Reading a nanobody interface with FliW, one edit at a time

How does a binder hold a surface that mixes oily side chains, charges and exposed backbone? This site on FliW, a flagellar assembly protein from Micrococcales, presents all three. Nonpolar groups favor burial, while polar groups need new partners to replace the water they give up.

The FliW sequence is: MTGLVTFIAPPPGLSPLTEFGLEPVEEADGLYSLRSLDAPDIRLFVIDAPVYLPDYNPEVSAQQLESIGASGSDDVRVLVVTTIGDDGPSANLMAPILMHATSGEATQLILGDEWPLRMPLGA

The starting nanobody (VHH) sequence is: EVQLVESGGGVVQPGGSLRLSCAASGFTLKKSPLYWYRQAAGIERELIASIILGIYENYVDSVKGRFTISRDNSENTMYLQMNSLRAEDTGLYYCAAVKVVELPSGPKKRYDYWGQGTLVTVSS

This is the structural model for those sequences.
Amino acid sequence: MTGLVTFIAPPPGLSPLTEFGLEPVEEADGLYSLRSLDAPDIRLFVIDAPVYLPDYNPEVSAQQLESIGASGSDDVRVLVVTTIGDDGPSANLMAPILMHATSGEATQLILGDEWPLRMPLGA
Amino acid sequence: EVQLVESGGGVVQPGGSLRLSCAASGFTLKKSPLYWYRQAAGIERELIASIILGIYENYVDSVKGRFTISRDNSENTMYLQMNSLRAEDTGLYYCAAVKVVELPSGPKKRYDYWGQGTLVTVSS
Repeated sequence: MTGLVTFIAPPPGLSPLTEFGLEPVEEADGLYSLRSLDAPDIRLFVIDAPVYLPDYNPEVSAQQLESIGASGSDDVRVLVVTTIGDDGPSANLMAPILMHATSGEATQLILGDEWPLRMPLGA
Repeated sequence: EVQLVESGGGVVQPGGSLRLSCAASGFTLKKSPLYWYRQAAGIERELIASIILGIYENYVDSVKGRFTISRDNSENTMYLQMNSLRAEDTGLYYCAAVKVVELPSGPKKRYDYWGQGTLVTVSS
């Protein structure tokens, strides 16, 4: 299961896609590509939140953990979609991806408006 | 043992230049998020420049266009080139790097390493 991510429901805007490959970007620790297996032209970049966003600690319910087969926060990785624009990289803190660290089962959460859609990284 | 050692600080007149170095031992900077911070007296430490995601250089507005962060992988050293220095640039400058350790069954662990700081004084 290394490198396979299976969403329990398609991420918002990506219906019907649920199966993705997760591959590290060689040049940068904590950066990954997330590419649809069924539609390979669909590719996102994601970061491990603890590496780049050490203060990012959104609430996750027990039900959300159970939906991907996790029993606690130690079982999961928090991945955050990163977009590269002319102004540099930014992270979508409103919609983290919760992934079970062993099975690769995942869900994308939608948090409230208090979380920014484009948090600048590095500055 | 991981160690970051800054050098290159000193006294310089306004408008002058300095190049700070940060040599790493005990781990490789190549893929690591890299940072320079500064701390003026009585103020919290401020992030001023970074290299993240392998290649993206970021700067706070007060140093943009004057300071340049860089890395030399063959020397395992990062740098801060400081040009057009101003009195308000006076302070202790710290380098920092992030080591990421992948756990077999859980989330990755982040370890932050810091240098001891090098003093930059800009005065006439």

All structures and binding changes here come from computation rather than measurement. Residues are numbered sequentially along each chain, not by an antibody scheme. Each step edits the binder and is compared with the best design so far.

What happens with P33M? In CDR1, the first binding loop, P33 rests against target Y52. The edit is predicted to diminish binding greatly, and no reliable bound arrangement emerges. Methionine may be too long for the space, or the loop may need proline's rigidity.

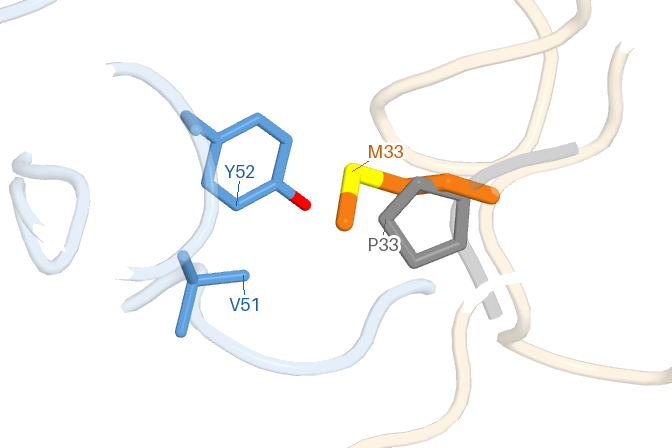
P33M is shown with the old side chain in gray, the new one in orange, and target V51 and Y52 in blue. Here and below, any dashes link polar atoms that lie close in one sampled model; a bond that most other predictions lack is treated as absent in the text.

How does S50R fare? S50, in CDR2, hydrogen bonds to the backbone of target G122. Arginine is predicted to diminish binding. Its placement is uncertain, but such a long side chain probably cannot fit where a small hydroxyl meets the backbone.

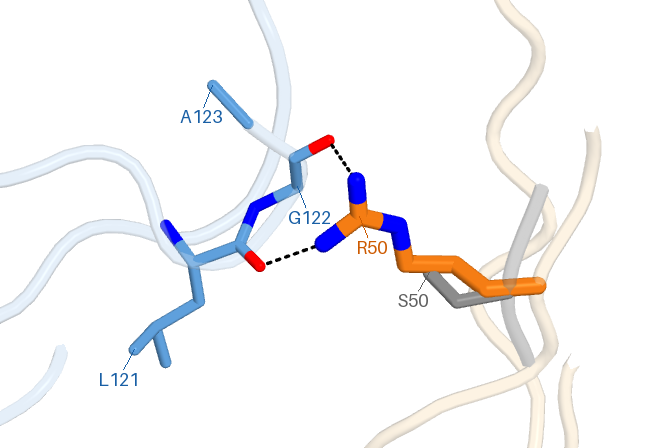
S50R is shown with target L121, G122 and A123.

What does R110Y do in CDR3? R110 lies along target P50, V51 and P54 and hydrogen bonds to the V51 backbone. This step is predicted to diminish binding sharply. The complex cannot be modelled with confidence, though a rigid ring plausibly lacks arginine's combination of reach and hydrogen bonding geometry.

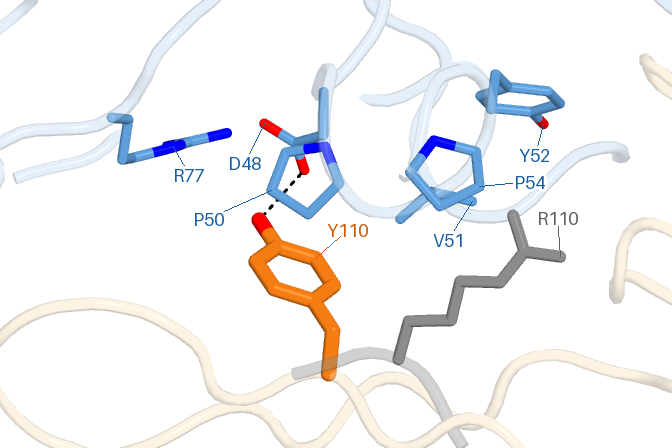
R110Y is shown with target D48, P50, V51, Y52, P54 and R77.

And E102K, a charge reversal? E102, in CDR3, has no lasting contact with FliW. The edit is predicted to diminish binding. Lysine finds no steady partner either, while binder P33 and I52 gain contacts with target V51 and Y52, respectively. These contacts do not explain the loss.

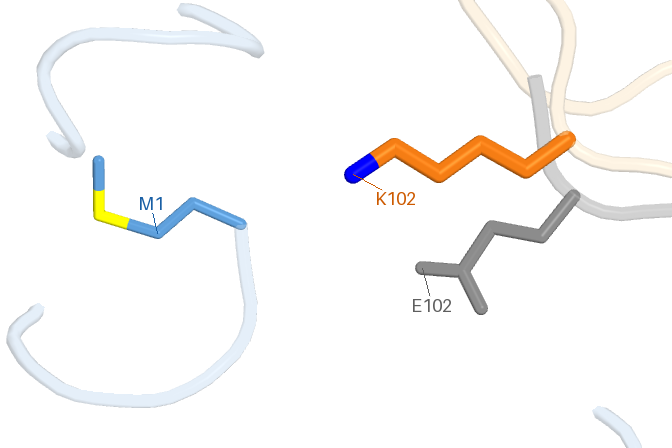
E102K is shown with target M1.

What follows from L53I? L53, in CDR2, nestles among target L31, Y52 and P89. Its isomer is predicted to diminish binding, and yields no dependable model of the complex. Both residues are equally large and nonpolar, so branching next to the backbone is the likely difficulty.

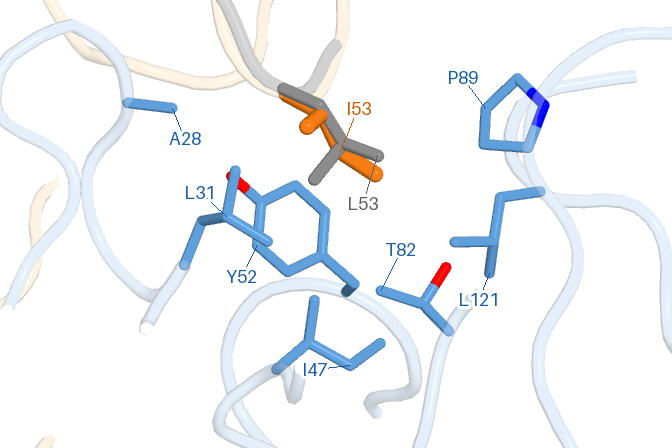
L53I is shown amid target residues including L31, Y52 and P89.

What about I52H, next door? Binder I52 touches target L121 and G122. Histidine is predicted to diminish binding greatly. The binder's position is left unresolved, but a polar ring seems a poor substitute for an aliphatic side chain beside the target's leucine.

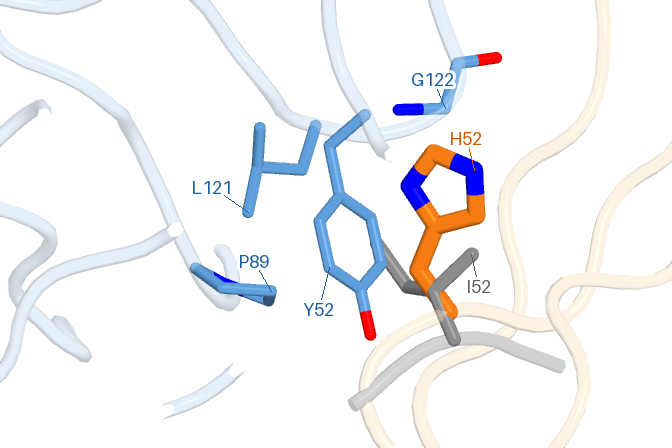
I52H is shown with target Y52, P89, L121 and G122.

How does N58Y compare with the start, still the best design so far? N58, in CDR2, contacts target G122. The edit is predicted to boost binding and is carried forward. Tyrosine covers both G122 and A123 at the end of the target chain. These small residues leave their backbone accessible, which probably suits a broad, flat ring.

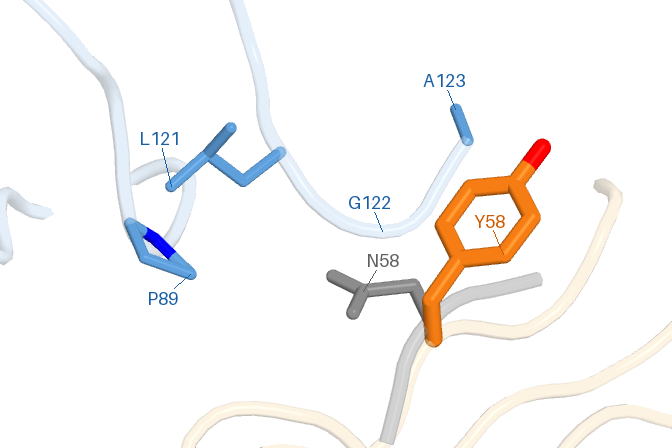
N58Y is shown with target P89, L121, G122 and A123.

With Y58 in place, what does I52V do? Binder I52 still meets target L121 and G122. Predicted binding is about the same, and the edit is not kept. Valine holds both contacts and adds target Y52, while binder K108 loses its salt bridge to target D48. A smaller aliphatic residue apparently serves here too.

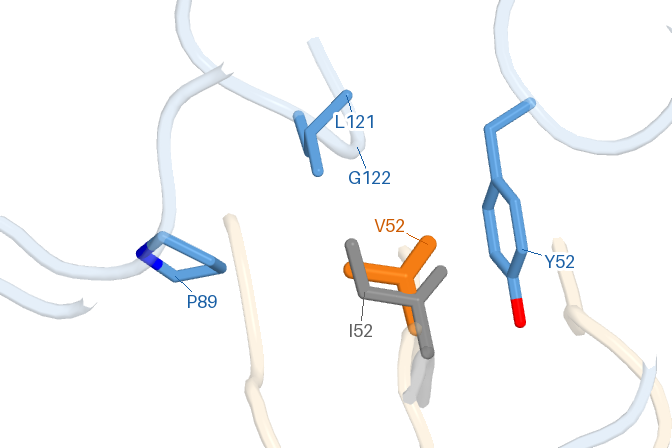
I52V is shown with target Y52, P89, L121 and G122.

What comes of P107R? P107, in CDR3, sits against the acidic target residue D74. The edit is predicted to boost binding greatly and joins N58Y in the best design so far. Arginine touches target D74 and V76, forming a salt bridge with the first and a hydrogen bond to the backbone of the second. Elsewhere, binder V100 gains contact with target D29, and binder K108 loses its salt bridge to D48. The benefit probably comes from supplying a positive charge and hydrogen bond donors, both of which proline lacks.

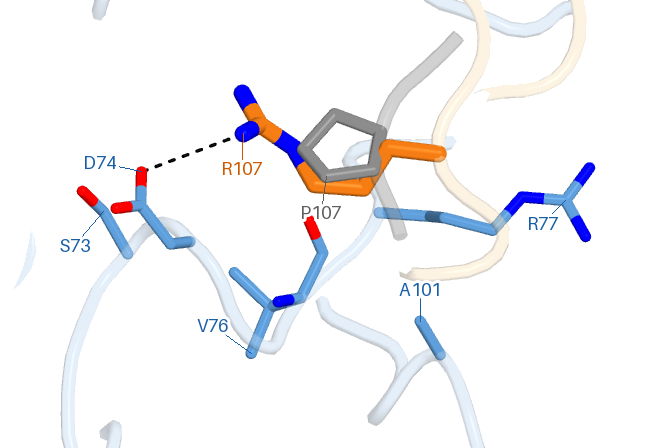
P107R is shown with target S73, D74, V76, R77 and A101.

How does N58Y/P107R respond to R110F? Binder R110 still spans target P50, V51 and P54 and bonds to the V51 backbone. Phenylalanine is predicted to diminish binding severely. It touches target D48, P50 and V51 but gives up P54 and the hydrogen bond. Despite a few new contacts elsewhere, binder R107 loses its salt bridge and hydrogen bond, and binder V100 leaves target V51. The ring seems to unsettle much of CDR3.

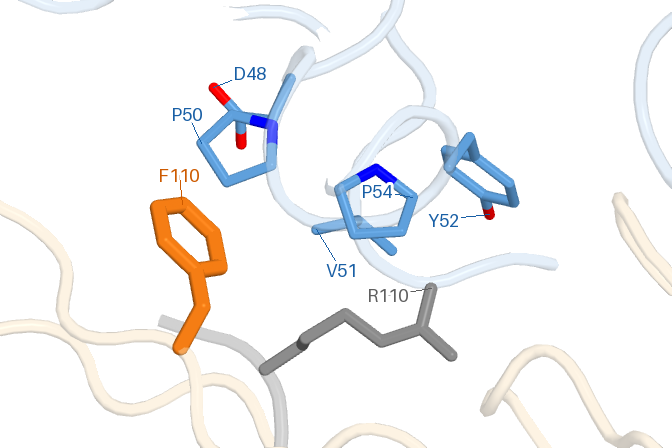
R110F is shown with target D48, P50, V51, Y52 and P54.

What is the effect of L53K? The binder's leucine lies against target L31, Y52 and P89. This step is predicted to diminish binding greatly. Lysine only grazes target E27 and A28, and binder I52 shifts from target L121 and G122 to Y52. A charge is costly to bury among nonpolar groups, which may drive the rearrangement.

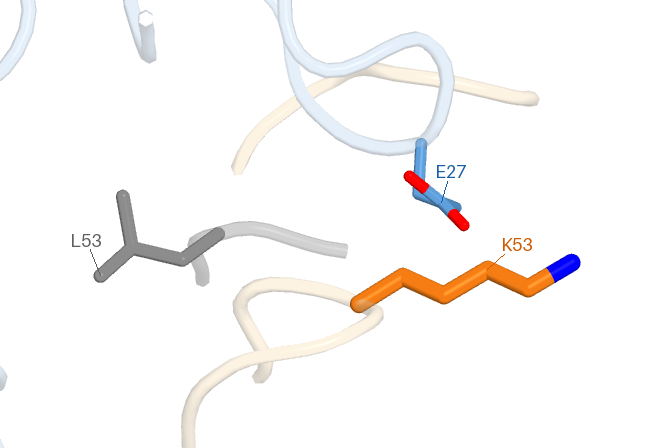
L53K is shown with target E27, the old binder superimposed on the new pose.

And R110K? The arginine being replaced contacts target P50, V51 and P54, with its hydrogen bond to the V51 backbone. Lysine is predicted to diminish binding by a wide margin. It keeps the charge and the same neighbors but loses the hydrogen bond. Together with the aromatic variants, this suggests that the position depends on arginine's guanidinium group engaging the backbone.

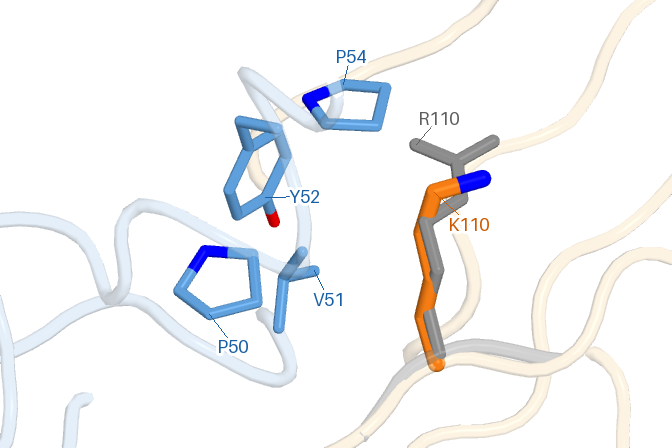
R110K is shown with target P50, V51, Y52 and P54.

What does S105P change? S105, in CDR3, only brushes target D74, A101 and T102. Predicted binding is essentially unchanged, so serine stays. Proline settles against A101, and binder R107 moves its hydrogen bond from the backbone of target V76 to that of D74. This looks like a roughly even trade at the interface's edge.

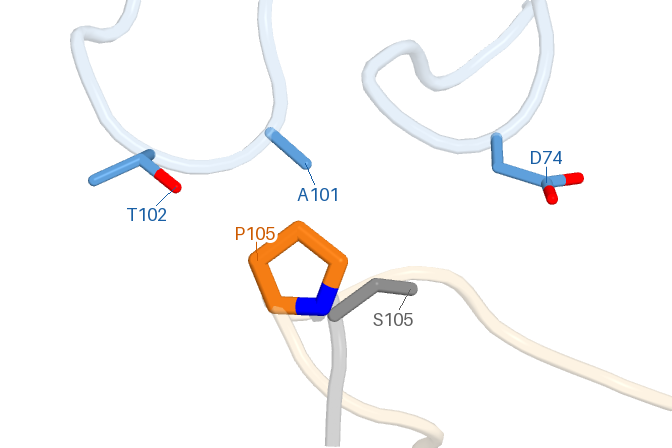
S105P is shown with target D74, A101 and T102.

Where does L53V lead? Binder L53 reaches target L31, Y52 and P89. Valine is predicted to diminish binding. It retains Y52 and P89 but misses L31, while binder Y56 exchanges target I84 for G88. Since isoleucine also falls short, leucine's shape probably matters as well as its size.

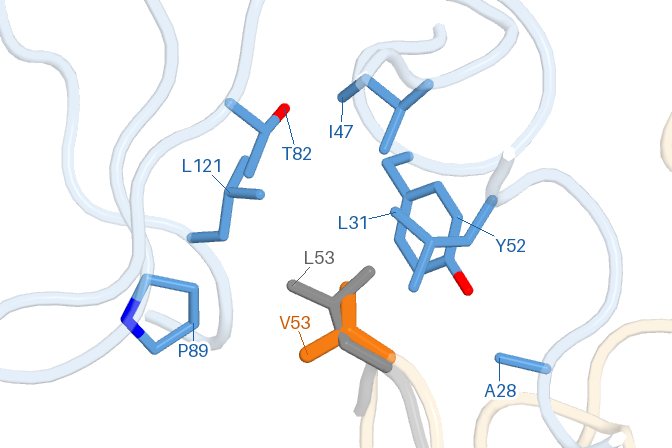
L53V is shown amid target residues including L31, Y52 and P89.

How does K108R turn out? K108, in CDR3, hydrogen bonds to target Y32, touches D48 and lies near the positive R77. Predicted binding holds about level, and lysine is retained. Arginine preserves those interactions and also leans on R77. Either residue faces the same nearby like charge, which may limit what extra contact can offer.

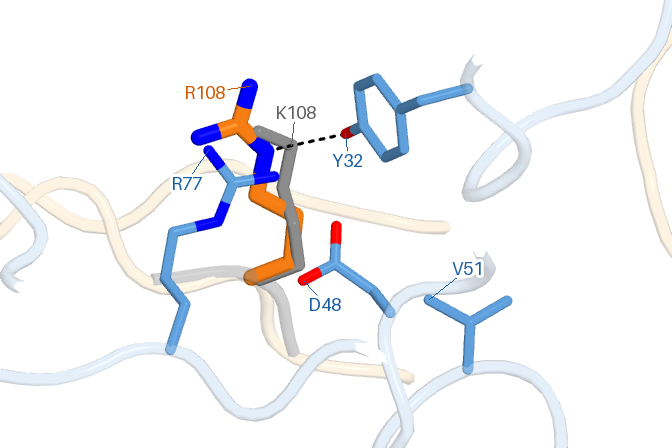
K108R is shown with target Y32, D48, V51 and R77.

What does I52V do now that R107 is present? Binder I52 again starts against target L121 and G122. Predicted binding scarcely moves, and isoleucine stays. Valine keeps these partners and adds target Y52, this time with nothing lost elsewhere. Isoleucine's extra carbon seems dispensable in both backgrounds.

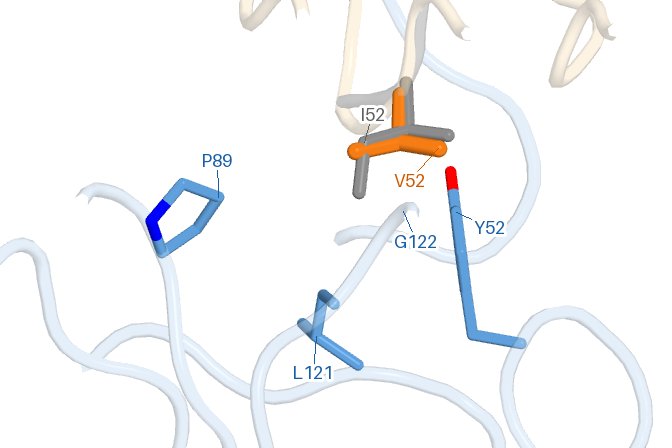
I52V is shown with target Y52, P89, L121 and G122.

What happens with Y56F? Y56, in CDR2, rests on target I84 and P89. The edit is predicted to leave binding much as it is, and is not adopted. Phenylalanine makes the same contacts, suggesting that the hydroxyl adds little to what the ring provides.

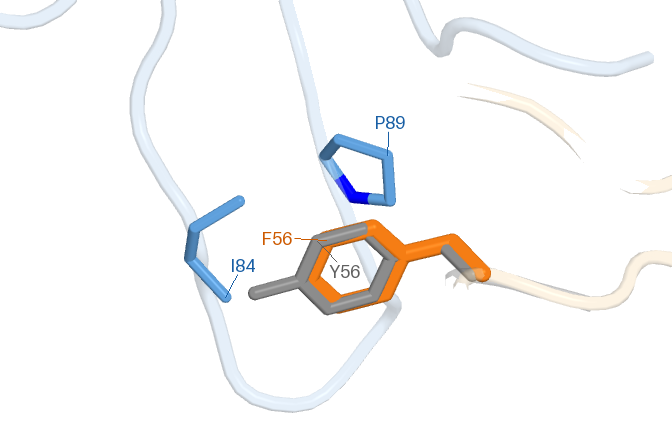
Y56F is shown with target I84 and P89.

The best design overall is N58Y/P107R, which has a confidently modelled interface and is predicted to bind far better than the start.

Its sequence is: EVQLVESGGGVVQPGGSLRLSCAASGFTLKKSPLYWYRQAAGIERELIASIILGIYEYYVDSVKGRFTISRDNSENTMYLQMNSLRAEDTGLYYCAAVKVVELPSGRKKRYDYWGQGTLVTVSS

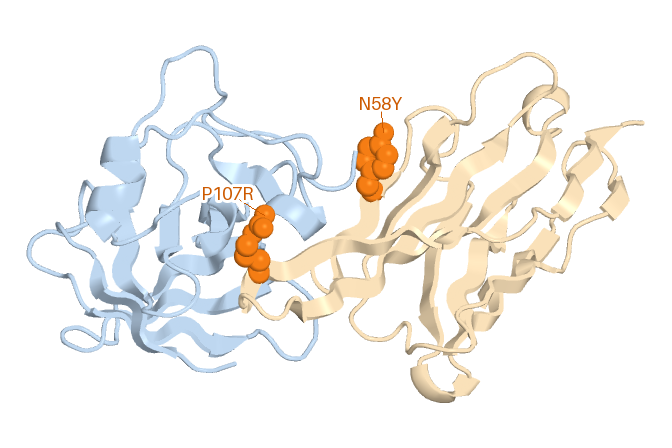
The whole final complex is shown with FliW in pale blue, the binder in pale orange, and the side chains changed by N58Y/P107R as orange spheres.

So what does FliW want from a binder? In CDR3, the predictions favor arginine at 107, pairing with target D74 and nearby backbone, and arginine at 110, bonding to the backbone of target V51. In CDR2, they favor leucine at 53 against target L31, Y52 and P89, and, along the target's tail, serine at 50, isoleucine or valine at 52 and tyrosine at 58. In CDR1, they prefer proline to methionine at 33. Binder K31 also lies along the target's acidic E26 to D29 loop, though no step tests it.

The predictions leave room for tyrosine or phenylalanine at binder position 56, serine or proline at 105, and lysine or arginine at 108. They argue against arginine at 50, histidine at 52, lysine or branching next to the backbone at 53, a charge reversal at 102, and an aromatic ring or even lysine at 110.